Interviewer: How does a small helical binder grip a surface where acidic side chains surround shallow hydrophobic patches? That is the problem at this site on 7,8-dihydroneopterin aldolase from Brevundimonas.

The target is: MRFERLDVFVRGLEVEAGIGVYDHEQGRLQRLVIDVTLALEPRPIEKLGDTINYETVAEAAHAIAAEGHVGLVETFAERLARACLEDGRVRRATVRIEKPGALNAVAAPGCEIVLAR

The starting minibinder, 94 residues long, is: SELRGFLQAALAGAQALLAKFQRQVAQARAAGDPEALADFQELEGMTKDLIGLIEEAIRLVDEPEPDPEAIRQAQYRIGRARMEIVRKRVAVQQ

Co-folded model of the target and the binder:
């Protein structure tokens, strides 16, 4: 018997960030809704150190937002995925970001990036 | 301003994080665990430094004639400091 897959996730993380390339987006904050799924080495979790602290994922997103305005939501997603992959236990990071209300008649435009070791 | 509100929320979060690390320092000290003590003391210091950076950024925003470049540099330092805390927290957990 062996583990085939171990994913951990954070869903619905809300972050205020300076985001976007259009003039009307400069100097203001937009709400981002972020889902992160991290594929770990598949093995039994026996202690806290065997899994991801979900607070650090949220804190990485806030750190990126705090650093300054990011032109593209794709760039924000890539930076967050790269930050998660600095943890050697993470084999693949899937980051999905939505900008609720950024486009009329659309619940939320957004992107999803999958970055792997 | 919208940025000032953003910074005030960040300050409150950093203060809560500092209190958490201070409790972890106390727990490590009571347990006689020198490795944990050193790790959480480092996190405590990093978080105190972060608080100082956020307070400076708020001060810059509150200047009668705010300097946009100084504010951008202050924000950059905050983001970098927050990411370093994330990295240390991950390393400590492992």
């Amino acid at each position: 018997m062996r583990f085939e897959r171990l994913d951990v996730f954070v869903r619905g993380l809300e972050v205020e960030a300076g985001i976007g390339v259009y003039d009307h987006e400069q100097g203001r904050l937009q709400r981002l809704v972020i889902d992160v799924t991290l594929a770990l080495e598949p093995r039994p979790i026996e202690k806290l150190g065997d899994t991801i602290n979900y607070e650090t994922v949220a804190e990485a997103a806030h750190a990126i937002a705090a650093e300054g305005h990011v032109g593209l939501v794709e760039t924000f997603a890539e930076r967050l995925a790269r930050a998660c992959l600095e943890d050697g236990r993470v084999r693949r990071a899937t980051v999905r970001i939505e900008k609720p209300g950024a486009l009329n008649a659309v619940a939320a435009p957004g992107c999803e990036i999958v970055l792997a070791r | 301003s919208e940025l000032r509100g953003f910074l005030q929320a960040a300050l409150a979060g950093a203060q809560a994080l500092l209190a958490k690390f201070q409790r972890q320092v106390a727990q490590a000290r009571a347990a006689g665990d020198p490795e944990a003590l050193a790790d959480f003391q480092e996190l405590e210091g990093m978080t105190k430094d972060l608080i100082g950076l956020i307070e400076e950024a708020i001060r810059l925003v509150d200047e009668p004639e705010p300097d946009p470049e100084a504010i951008r540099q202050a924000q950059y330092r905050i983001g970098r400091a927050r990411m370093e805390i994330v990295r240390k927290r991950v390393a400590v957990q492992q």

Designer: Its third helix lies along the target's helices, while its first reaches a loop and a strand. All structures and outcomes here are model predictions, and experiments might show something different. Each design is compared with the parent, the best design so far.

Interviewer: What does E2A/F6K do to the binder?

Designer: It is expected to hurt badly. In the first helix, E2 rests against target R28 and L29 and hydrogen-bonds to the L29 backbone, while F6 covers target E16, L29, A65 and A66. Alanine keeps no lasting contact and lysine only grazes the patch, so either loss could be responsible.

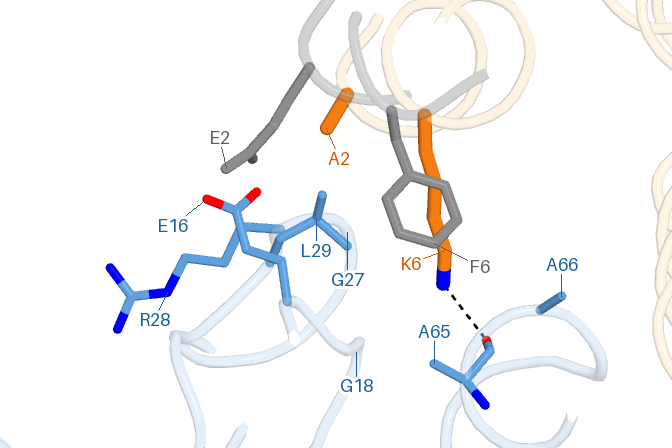
E2A/F6K near target E16, R28, L29, A65 and A66, with old side chains gray, new ones orange and target residues blue. The close-ups each come from a single predicted structure, whose polar contacts are dashed; some don't hold up in repeat predictions, and the text doesn't count them.

Interviewer: What about E2F/R89L?

Designer: That design is predicted to bind far more weakly, and has no reliable placement on the target. Binder R89, in the third helix, forms a salt bridge with target E55 and leans on target T56. Leucine cannot supply that charge, nor can phenylalanine hydrogen-bond like glutamate.

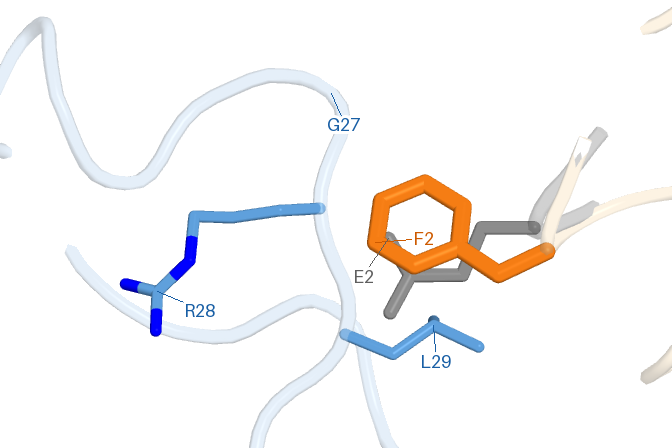
E2F, overlaid on the parent's pose, beside target G27, R28 and L29.

Interviewer: And K20R/R89H?

Designer: The pair is predicted to destabilize the complex severely. Binder K20 and R89 reach target E55 from different helices. Arginine keeps the charge, whereas histidine is short and mostly neutral, which makes it the likelier culprit, though the new contacts are uncertain.

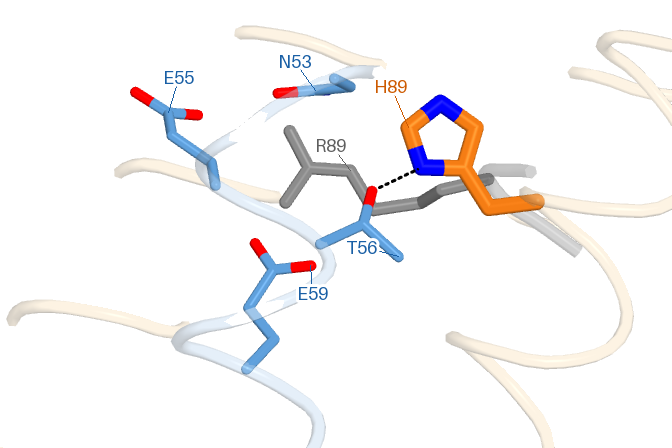
R89H with target N53, E55, T56 and E59.

Interviewer: How does Q75V/R87N fare?

Designer: It is expected to hurt greatly, leaving no clear binding arrangement. Both positions are in the third helix. Q75 only brushes target A66 and E67, but R87 makes a salt bridge to target E86 that neutral asparagine cannot reproduce.

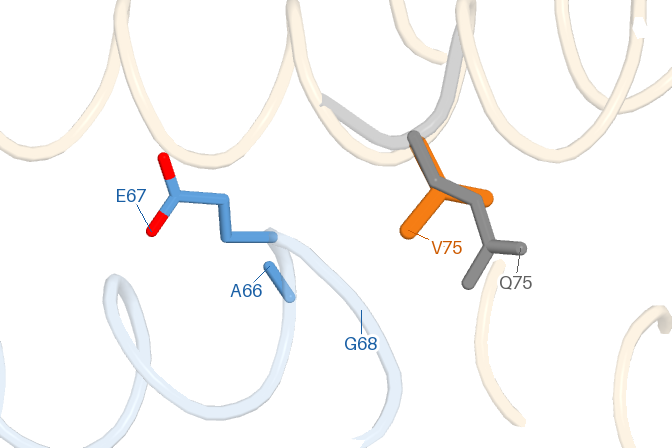
Q75V, overlaid on the parent's pose, near target A66, E67 and G68.

Interviewer: What happens with E2K/K20T?

Designer: This design is predicted to bind much more weakly, and its position is unresolved. Lysine puts positive charge where E2 meets target R28, and threonine gives up the charge that pairs with target E55. Both could plausibly contribute.

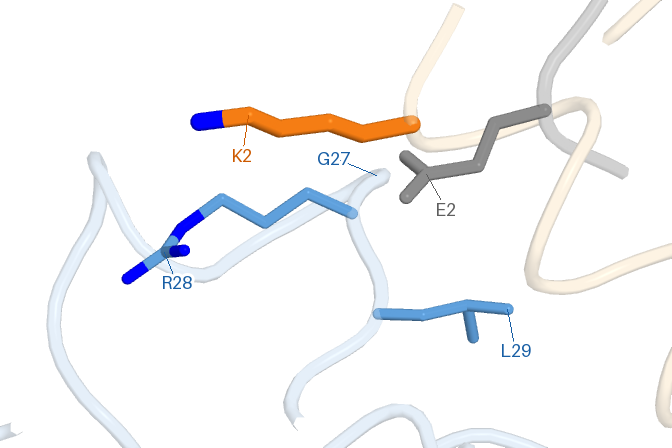
E2K beside target G27, R28 and L29.

Interviewer: And with Q75R/R89L?

Designer: These replacements are predicted to destabilize the complex sharply, with no dependable structure. Arginine near target E67 looks chemically reasonable, but any benefit apparently fails to offset removing the binder's R89 bridge to target E55.

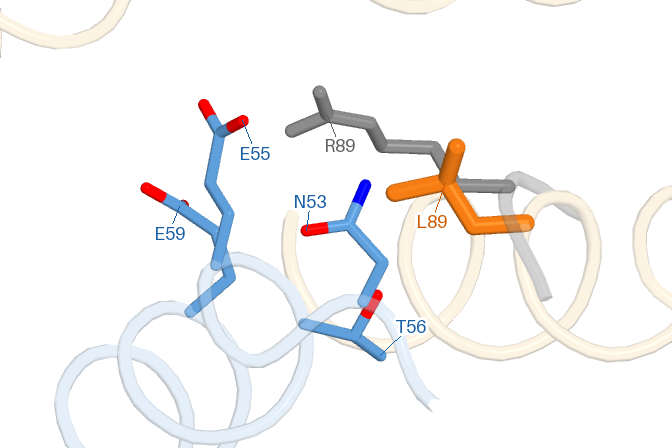
R89L among target N53, E55, T56 and E59.

Interviewer: What of Y76N/R89L?

Designer: It too is expected to hurt a great deal. In the third helix, a small amide replaces the ring lying against target E67, and position 89 again loses its charge. With the new contacts unknown, I cannot separate the effects.

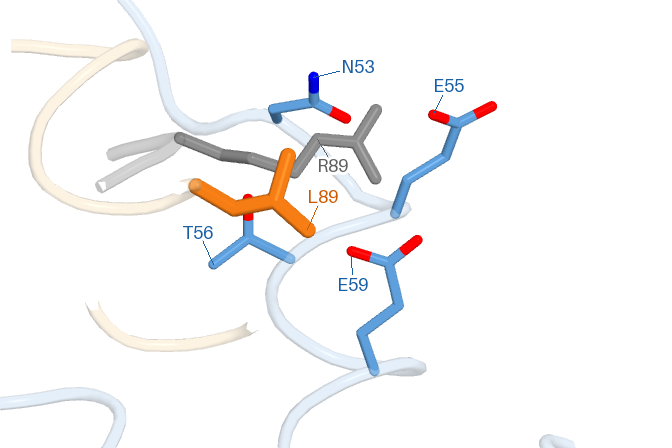
R89L and nearby target N53, E55, T56 and E59.

Interviewer: How about G13R/Y76K?

Designer: This design is predicted to bind more tightly, and it becomes the parent. G13 in the first helix has no stable contact, whereas arginine reaches target H62. Lysine lies against target E67 as tyrosine does, while binder V86 loses touch with target T56. Extra positive charge may suit this acidic surface, but neither replacement earns the credit alone.

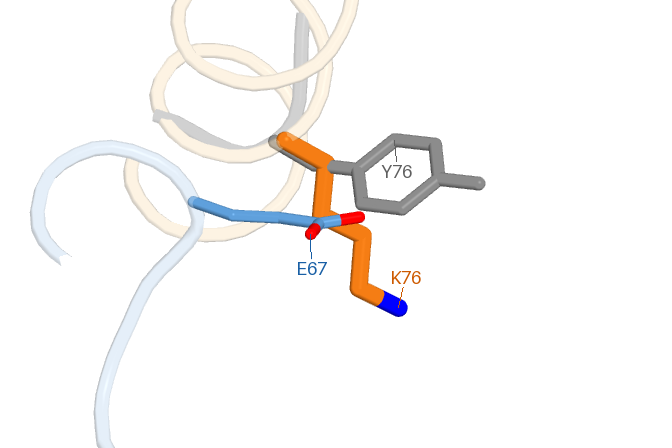
Y76K next to target E67.

Interviewer: On that parent, what does Q75Y/V86D do?

Designer: It is predicted to destabilize the complex heavily, and the binder finds no definite position. Q75 is peripheral, but V86 in the third helix sits on target E59 and A60. Aspartate there would probably face repulsion and be costly to strip of water.

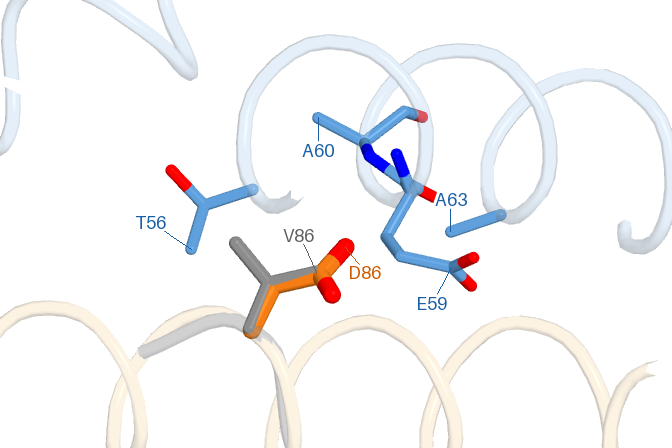
V86D, overlaid on the parent's pose, with target T56, E59, A60 and A63.

Interviewer: And I78K/R82V?

Designer: That design is predicted to bind far more weakly, in no clear orientation. In the third helix, I78 skims target A66, while R82 bridges to target E59 and lies across target H62 and A63. Valine lacks both the reach and the charge, a plausible cause.

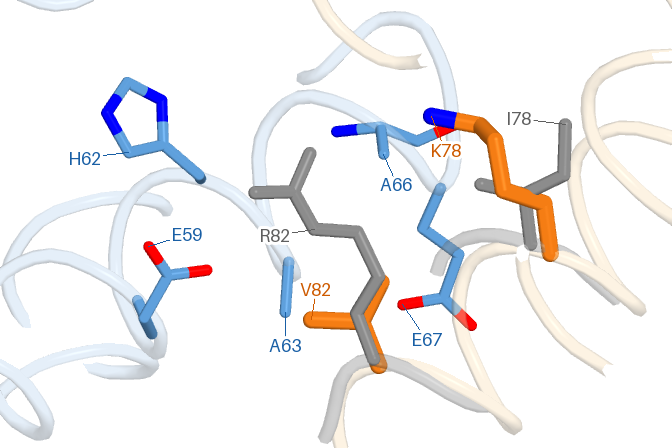
I78K/R82V, overlaid on the parent's pose, near target E59, H62, A63 and A66.

Interviewer: What comes of E2T/R13N?

Designer: Predicted binding is essentially unchanged, so the parent stays. Threonine loses the hydrogen bond and only grazes target L29, asparagine lets go of target H62, and binder F6 gains contact with target E16. The E2 and R13 contacts therefore seem dispensable, or else F6 compensates.

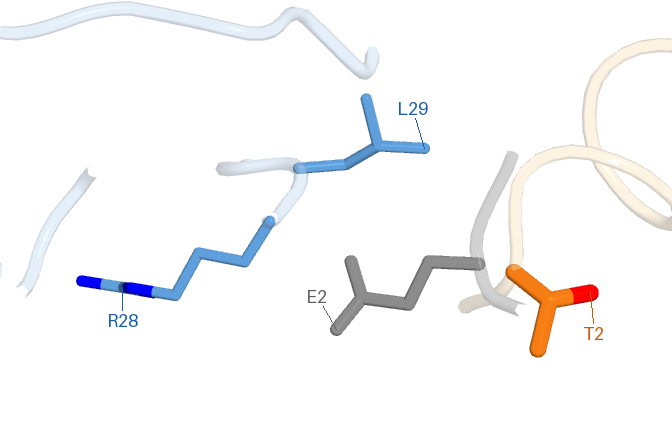
E2T beside target R28 and L29.

Interviewer: And of Q75I/V90D?

Designer: It is expected to hurt severely, leaving the interface undefined. Q75 makes only glancing contact, but V90, late in the third helix, nestles against target T56 and D87. I suspect that setting one carboxylate beside another is costly.

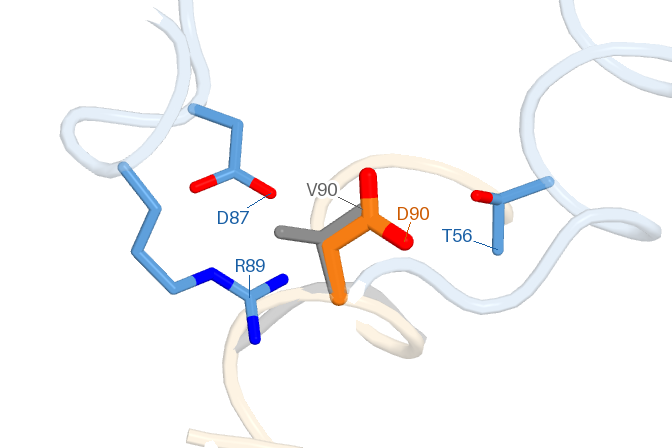
V90D, overlaid on the parent's pose, with target T56, D87 and R89.

Interviewer: What does L17K/R89K give?

Designer: This design is predicted to bind more weakly. L17 has no persistent contact, whereas both new lysines bridge to target E55 and E59. K89 still touches target T56, and binder M83 gains target I64. However, binder K20 loses target E55, F6 loses target A65, and R13 loses target H62. The lysines may compete for the same acids and shift the first helix.

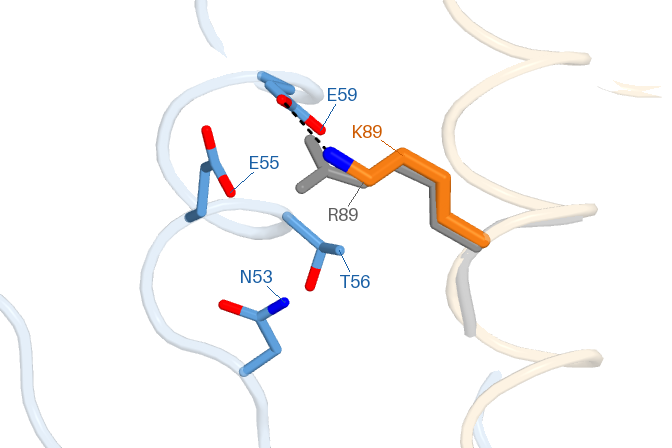
R89K with target N53, E55, T56 and E59.

Interviewer: How does I78Y/V86N compare?

Designer: It is predicted to destabilize the complex greatly, with no trustworthy geometry. Tyrosine adds bulk near target A66, and asparagine puts a polar group where valine meets target E59 and A60. Taken with the V86D design, this suggests that position 86 prefers a nonpolar side chain, although neither replacement is isolated.

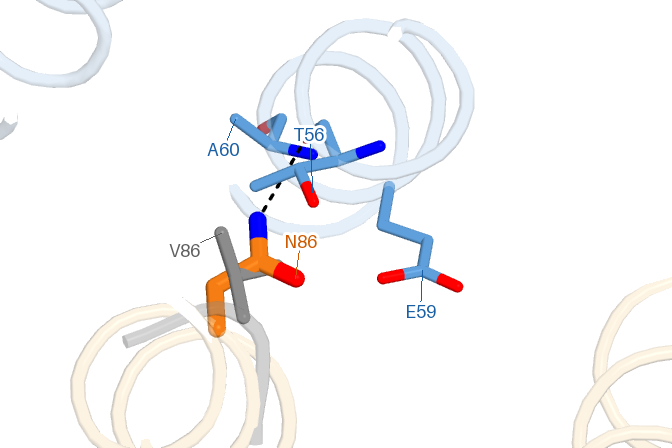
V86N near target T56, E59 and A60.

Interviewer: What about K20H/R87V?

Designer: The pair is expected to hurt badly. The salt bridges from K20 to target E55 and from R87 to target E86 both disappear, and neither new side chain holds a contact in their place.

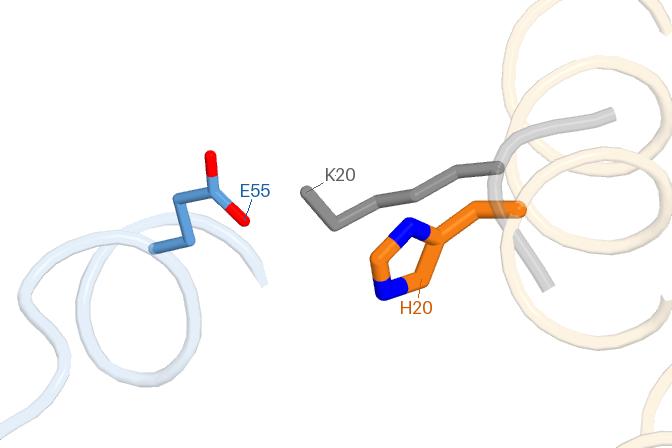
K20H beside target E55.

Interviewer: And A9R/R13A?

Designer: These replacements are predicted to stabilize the complex, and both are carried forward. A9 in the first helix has no regular partner, but arginine forms a salt bridge with target E16, which binder F6 now also touches. Alanine at 13 gives up target H62. The charge seems better placed at 9, though the two effects are not separated.

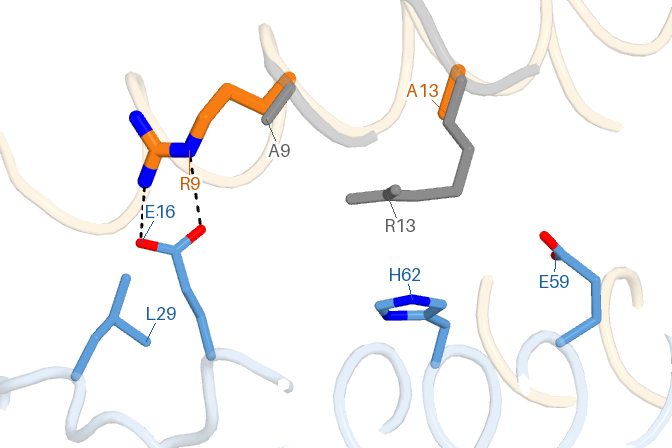
A9R/R13A with target E16, L29, E59 and H62.

Interviewer: What does Q75W/G79H do?

Designer: That design is predicted to bind much more weakly, and cannot be placed with confidence. In the third helix, Q75 skims target A66, E67 and G68, and G79 skims target A63, A66 and E67. Light contact need not mean spare room, and the rings may crowd the helices apart.

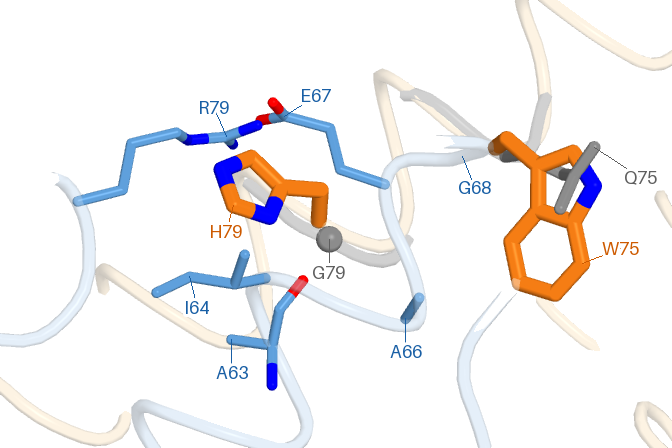
Q75W/G79H, overlaid on the parent's pose, near target A63, A66, E67 and G68.

Interviewer: Which design ranks highest overall?

Designer: The one carrying A9R/G13A/Y76K, which is predicted to bind far more tightly than the start.

Its sequence is: SELRGFLQRALAAAQALLAKFQRQVAQARAAGDPEALADFQELEGMTKDLIGLIEEAIRLVDEPEPDPEAIRQAQKRIGRARMEIVRKRVAVQQ

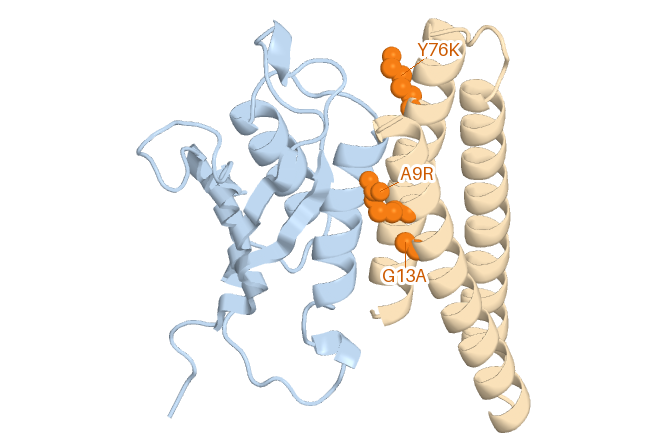
The whole final complex, with the target pale blue, the binder pale orange and A9R/G13A/Y76K as orange spheres.

Interviewer: So what does this target want from a binder?

Designer: The predictions favor nonpolar contacts bordered by long, positive side chains. The binder's aromatic F6 covers the patch around target L29, M83 sits among target A60, A63, I64 and A83, and the compact V86 and V90 flank target T56. Around them, binder R9 pairs with target E16, K20 and R89 with target E55, R80 with target E67, R82 with target E59, and R87 with target E86. Binder K76 also rests on target E67. At the binder's tip, Q93 hydrogen-bonds to a target loop's backbone and Q94 to target D87.

Because the replacements come in pairs, rules for single positions remain inferences. Still, the predictions favor keeping F6 and those salt bridges, with arginine at binder position 89. They argue against polar or acidic groups at 86 and 90, bulky rings at 75 and 79 together, and extra charges that compete for an acid already paired.